Student: How does a binder grip a mostly helical surface where greasy side chains lie among charged and polar ones? That is the problem at this site on a polyketide cyclase from Gammaproteobacteria, and the binder is a nanobody.

The target sequence is: MEFNEKIVIKALPENIYPFYSQVSEWKNWDPDVVYSSIEGDFTQGATGTLKPQKGPEAKIVFTEVTHNKSFTTITKLPFCTITFVHLLEQVGADTEVTHAVNFTGFLSPLFGQLIGKQIKRTLPNTMQGLKKAVEMYNDEQAA

The starting nanobody is: DVQLQASGGGSVQAGGSLRLSCVASQNLSDFKVLGWYRQVPGSQRERVALIYFKLTSYAGSVEGRFTISRDNAKNSIYLQMNNLKPEDSAVYYCRARDDDGYWGQGTQVTVSS

Tutor: It has to cover the nonpolar patches while leaving the polar groups either a partner or access to water. Every structure and binding outcome here is computed rather than measured. Numbering runs sequentially along each chain, not by an antibody scheme. Each candidate carries substitutions in the binder and is compared with the parent sequence, the best design so far.

Student: What happens to affinity when D99T is introduced into CDR3?

Tutor: Predicted affinity holds steady. D99 forms a salt bridge with the target's K132, whereas threonine finds no lasting partner. The binder's K32 also stops sitting near K132, so a lost attraction may be offset by a lost repulsion. The parent sequence stays.

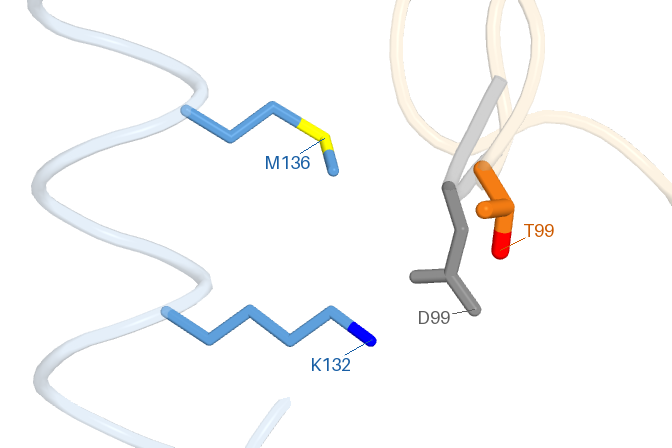
D99T near the target's K132 and M136, with the old side chain gray, the new one orange and target residues blue. The close-ups each come from a single predicted structure, whose polar contacts are dashed; some don't hold up in repeat predictions, and the text doesn't count them.

Student: What's the binding verdict on L50Y, in CDR2?

Tutor: Unfavorable: much weaker predicted binding. L50 rests against the target's Y137, E140 and Q141. With tyrosine there, the complex has no reliable modelled arrangement, so the cause is uncertain. The site may not accommodate that long side chain with its polar tip.

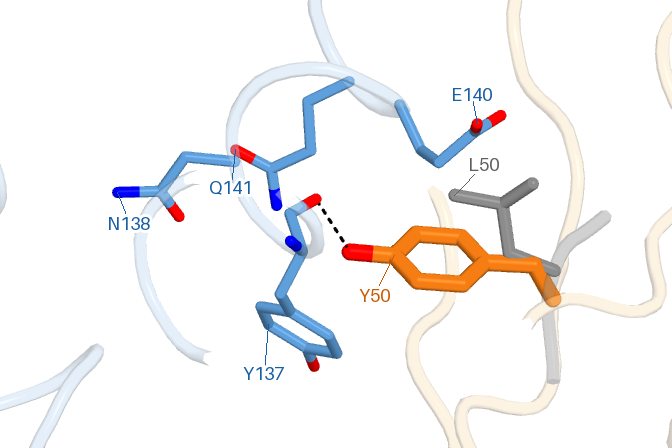
L50Y with target residues Y137, N138, E140 and Q141.

Student: True or false: F53Q, also in CDR2, would outperform the parent sequence.

Tutor: False, the two are predicted to tie. Phenylalanine leans on the target's N28, and glutamine does the same. In this parent sequence, the aromatic ring seems to offer little that an amide cannot supply.

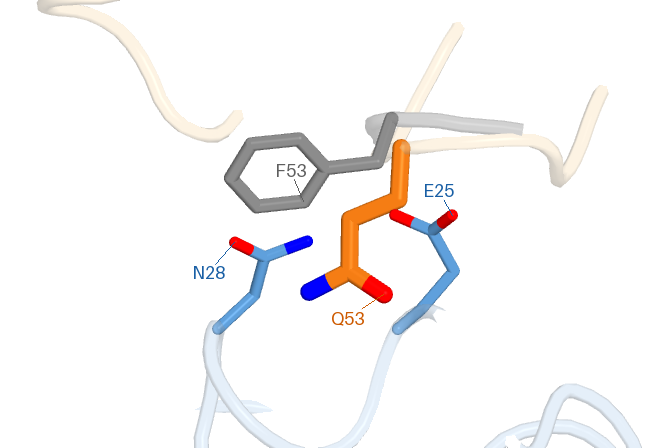
F53Q beside the target's E25 and N28.

Student: How does affinity respond to R95T, in CDR3?

Tutor: Predicted affinity falls sharply. R95 makes a salt bridge with the target's E140, and the threonine candidate has no dependable placement on the target. Threonine is short and uncharged, so losing that pairing is a plausible cause.

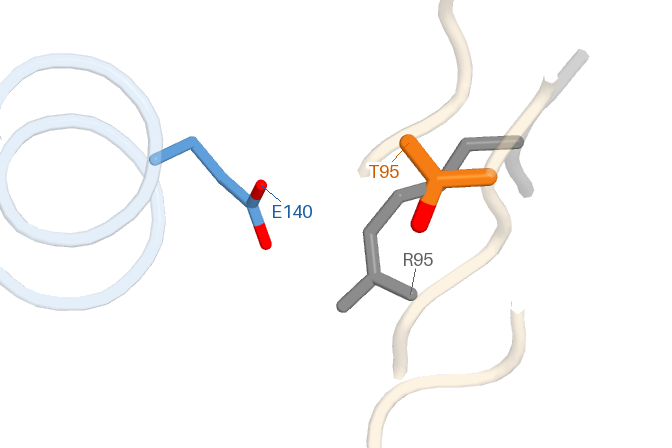
R95T and the target's E140.

Student: And the verdict on S57E, in CDR2?

Tutor: Unfavorable: binding is expected to be far weaker. S57 only grazes the target's Y137 and Q141, and with glutamate the binder's position becomes uncertain. Such light contacts don't explain so large a loss, though a long, charged side chain might be hard to fit here.

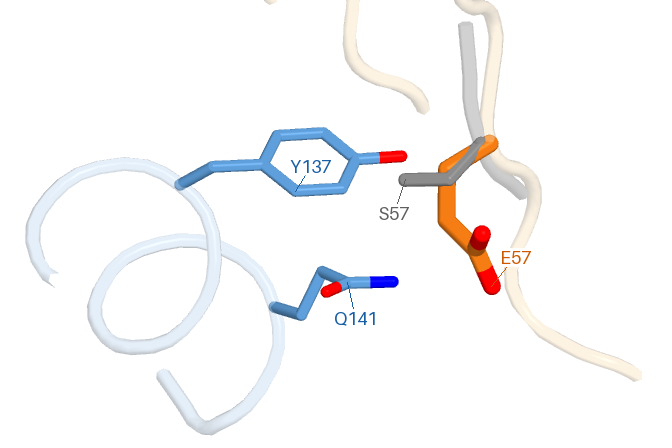
S57E near target residues Y137 and Q141.

Student: True or false: D99L would beat the parent sequence.

Tutor: False, the prediction is a tie. Like threonine, leucine gives up the salt bridge to the target's K132 and makes no steady contact, while the binder's K32 again loses its proximity to K132. With both a polar and a greasy replacement tolerated, this bridge looks dispensable.

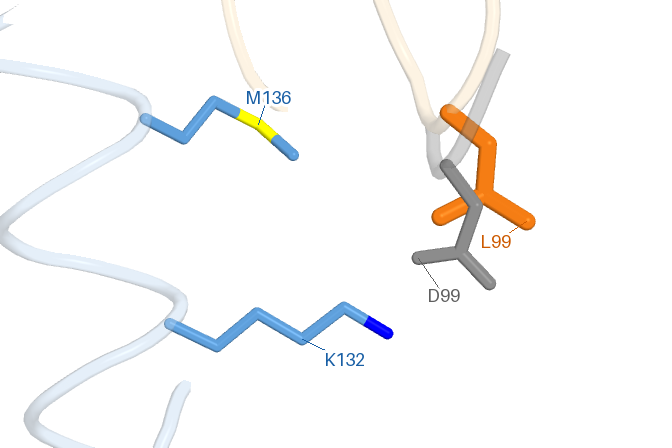
D99L with the target's K132 and M136.

Student: What does S57D do to affinity?

Tutor: Predicted affinity barely moves. Where serine merely brushes the target, aspartate lies against Q141 and hydrogen-bonds to it, although the binder's L50 loses touch with the target's Y137. Aspartate carries glutamate's charge on a shorter arm, which suggests that length, more than charge alone, is the trouble with S57E. We still keep the starting sequence.

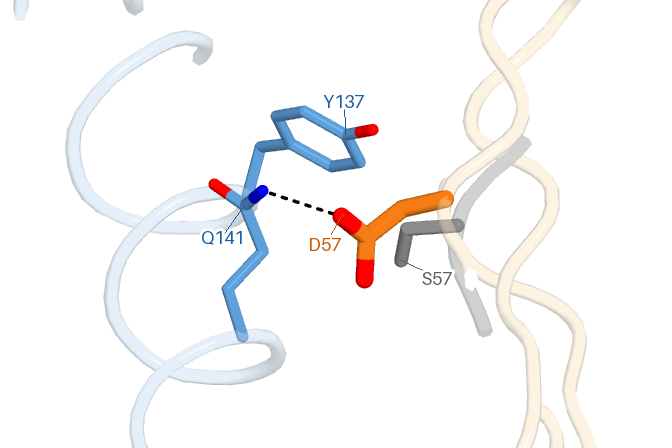
S57D beside the target's Y137 and Q141.

Student: What's the verdict on L50F?

Tutor: Favorable: stronger predicted binding, so this becomes the parent sequence. Phenylalanine meets the same target residues as leucine, Y137, E140 and Q141, probably covering them more fully with its broad face. The binder's Y52 also gains contact with the target's M136 and a hydrogen bond to the backbone of A133. Since tyrosine differs from phenylalanine only by a hydroxyl, that group is the likely problem in L50Y.

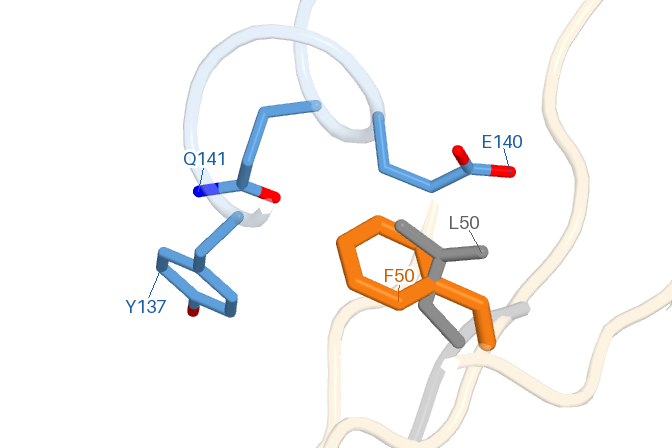
L50F against target residues Y137, E140 and Q141.

Student: True or false: combining F50Y, Y52L, F53L and L55F in CDR2 would outperform the new parent sequence.

Tutor: False, it is predicted to underperform badly. In the parent sequence, these four residues cover much of the site, with Y52 against the target's F19, A133, M136 and Y137, and L55 against P18, F19, Q22 and Y137. The candidate yields no trustworthy complex. Tyrosine at 50 is a suspect, given its earlier result, but the other substitutions may contribute too.

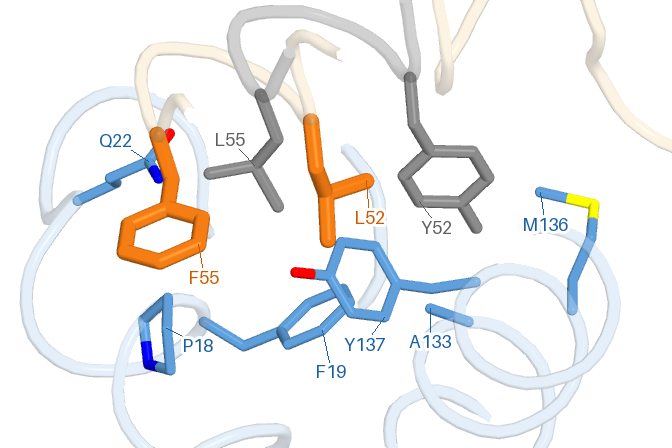
L55F and Y52L among the target's P18, F19, Q22, A133, M136 and Y137.

Student: What happens to affinity with Y52M alone?

Tutor: Predicted affinity rises, and M52 is carried forward. Methionine gives up tyrosine's backbone hydrogen bond and its contact with the target's F19, but still nestles against A133, M136 and Y137. Meanwhile the binder's F53 gains contacts with the target's F19, E25 and A133. A slimmer, flexible side chain may let its neighbor settle in, outweighing both the lost bond and some loosened CDR3 contacts.

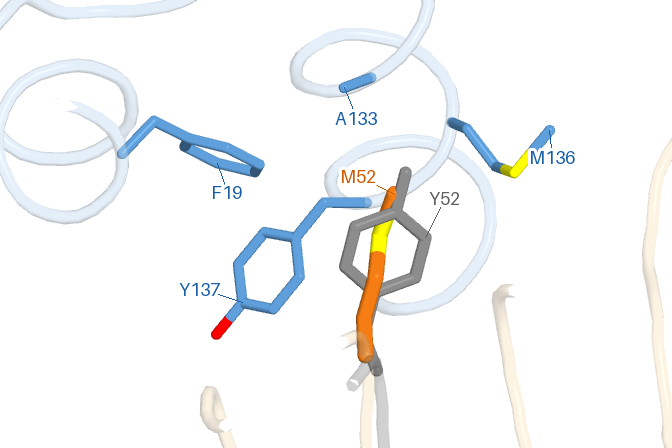
Y52M with target residues F19, A133, M136 and Y137.

Student: What's the binding verdict on V33I, in CDR1?

Tutor: Favorable: binding is modelled as stronger, and I33 joins the parent sequence. Both side chains touch the target's M136 and E140, and the binder's R97 now regains a contact with M136. Isoleucine's extra carbon probably fills a little more space beside that nonpolar methionine.

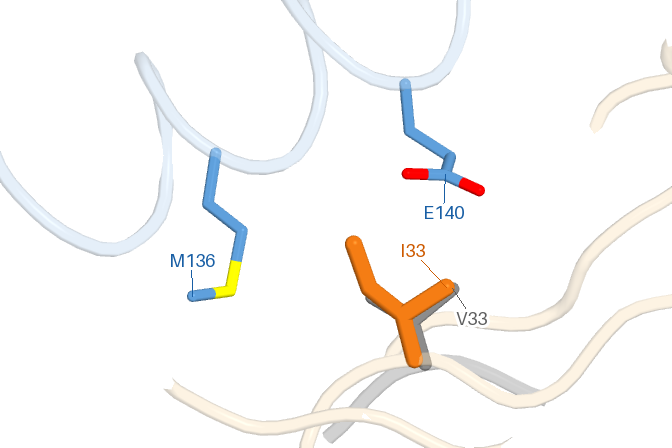
V33I next to the target's M136 and E140.

Student: True or false: S57T, R95H, D98G and D99L together would improve on the parent sequence.

Tutor: False, the candidate is predicted to do far worse. By now S57 hydrogen-bonds to the target's Q141; threonine touches Q141 but bonds to Y137 instead. Position 95 only skims the target's E140 before and after, as position 98 does M136, and L99 drops the bridge to K132. Elsewhere, the binder's F53 loses the target's A133, and the backbone of T56 loses a hydrogen bond to Y137. D99L was harmless alone in an earlier parent sequence, but no single substitution can be blamed here.

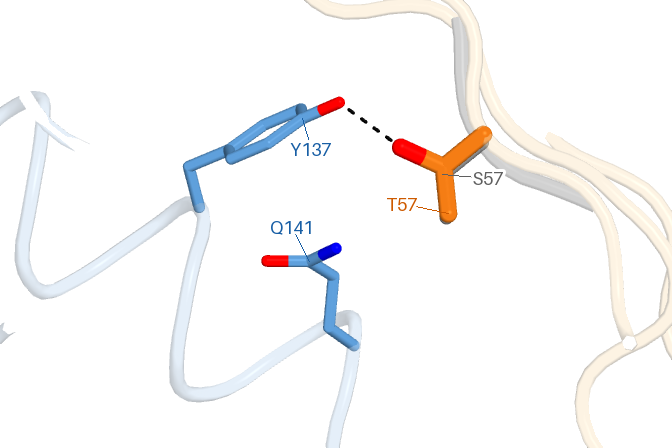
S57T beside target residues Y137 and Q141.

Student: Where does affinity go with K32D, in CDR1?

Tutor: It holds steady in the prediction. Lysine touches the target's M136 and sits near the like-charged K132. Aspartate keeps the M136 contact and removes that repulsion, yet forms no salt bridge. The repulsion is probably mild, perhaps screened by water, and the parent sequence keeps K32.

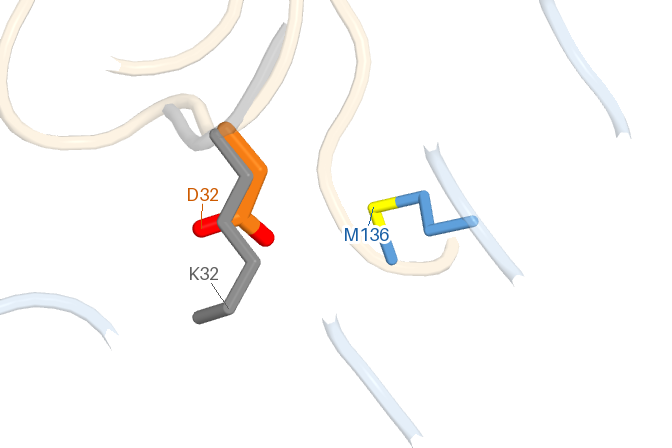
K32D and the target's M136.

Student: What's the verdict on S57G?

Tutor: Unfavorable: far weaker computed binding. Serine's hydrogen bond to the target's Q141 disappears, and glycine makes no lasting contact. The binder's framework residue R47 also lets go of Q141, and M52 loses the target's M136. Taken with the aspartate and glutamate results, this suggests that a short polar side chain helps steady the region, though glycine's flexibility may also matter.

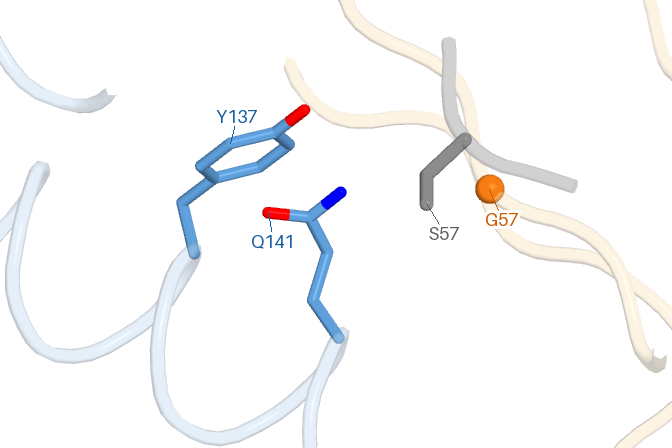
S57G near the target's Y137 and Q141.

Student: True or false: reverting with F50L would outperform the parent sequence.

Tutor: False, it is expected to underperform. Leucine still reaches the target's Y137, E140 and Q141, and the binder's I33, Y37 and S57 even gain contacts. However, M52 loses the target's M136, F53 loses A133, and the T56 backbone bond to Y137 goes. The ring appears to seat CDR2 better, so F50 stays.

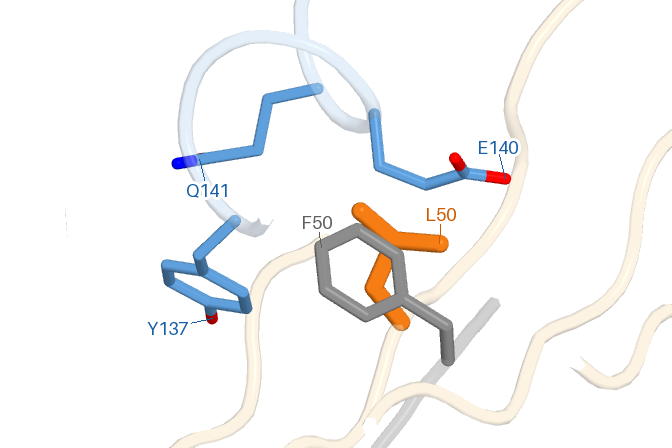
F50L against target residues Y137, E140 and Q141.

Student: What happens to affinity when D30N, K32D, F53Y and R95K are introduced together?

Tutor: Predicted affinity rises, making this the parent sequence. Position 30, in CDR1, has no steady target contact either way, and D32 again keeps M136 while removing the like-charge pairing with K132. Y53 retains the target's F19, E25 and N28, gives up A133, and adds a hydrogen bond to the backbone of N28. K95 makes a salt bridge with E140, which arginine had come to touch only lightly. Those new polar interactions are plausible contributors, but neither is tested alone, and K32D by itself was neutral.

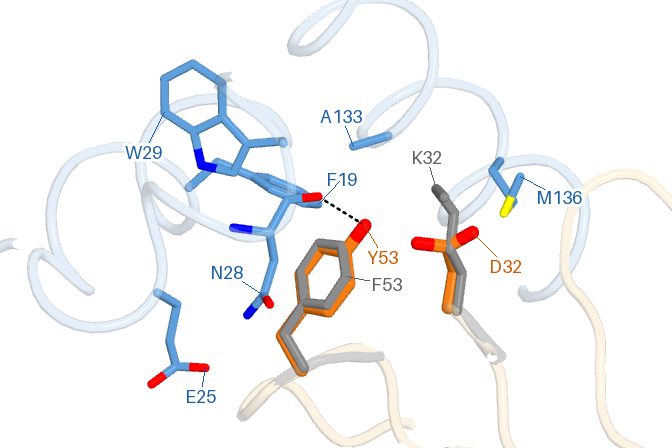
F53Y and K32D with the target's F19, E25, N28, W29, A133 and M136.

Student: Which design comes out best overall?

Tutor: That last candidate, which carries D30N, K32D, V33I, L50F, Y52M, F53Y and R95K. Its modelled interface is confident, and it is predicted to bind far better than the start.

Its sequence is: DVQLQASGGGSVQAGGSLRLSCVASQNLSNFDILGWYRQVPGSQRERVAFIMYKLTSYAGSVEGRFTISRDNAKNSIYLQMNNLKPEDSAVYYCKARDDDGYWGQGTQVTVSS

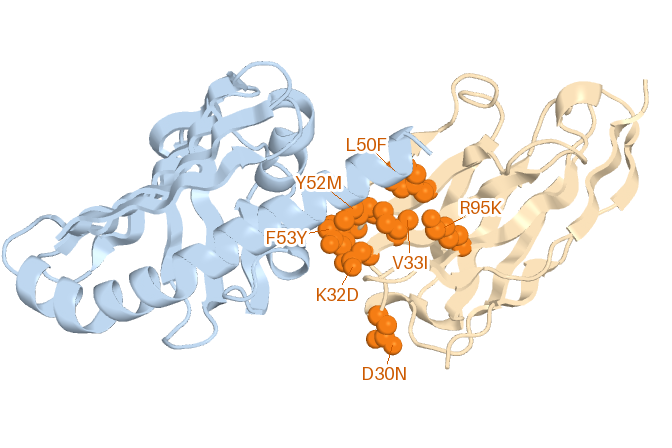
The whole final complex, with the target pale blue, the binder pale orange and side chains that differ from the start as orange spheres.

Student: So what does this target want from a binder?

Tutor: The predictions favor well-fitted nonpolar side chains over the target's F19, A133, M136 and Y137. The best-supported choices in the binder are phenylalanine at 50, methionine at 52 and isoleucine at 33. L55 and Y53 extend that cover, although neither has its contribution isolated.

Around that core, they favor positive partners for the target's acids: binder K95 and R97 for E140, and K54 for E25. Framework residues Y37 and R47 hydrogen-bond to the target's E140 and Q141, and position 57 suits a short polar residue such as serine or aspartate. Binder positions 32 and 99, near the target's K132, appear forgiving.

The predictions argue against tyrosine at 50, glutamate or glycine at 57, and a short, uncharged residue such as threonine at 95.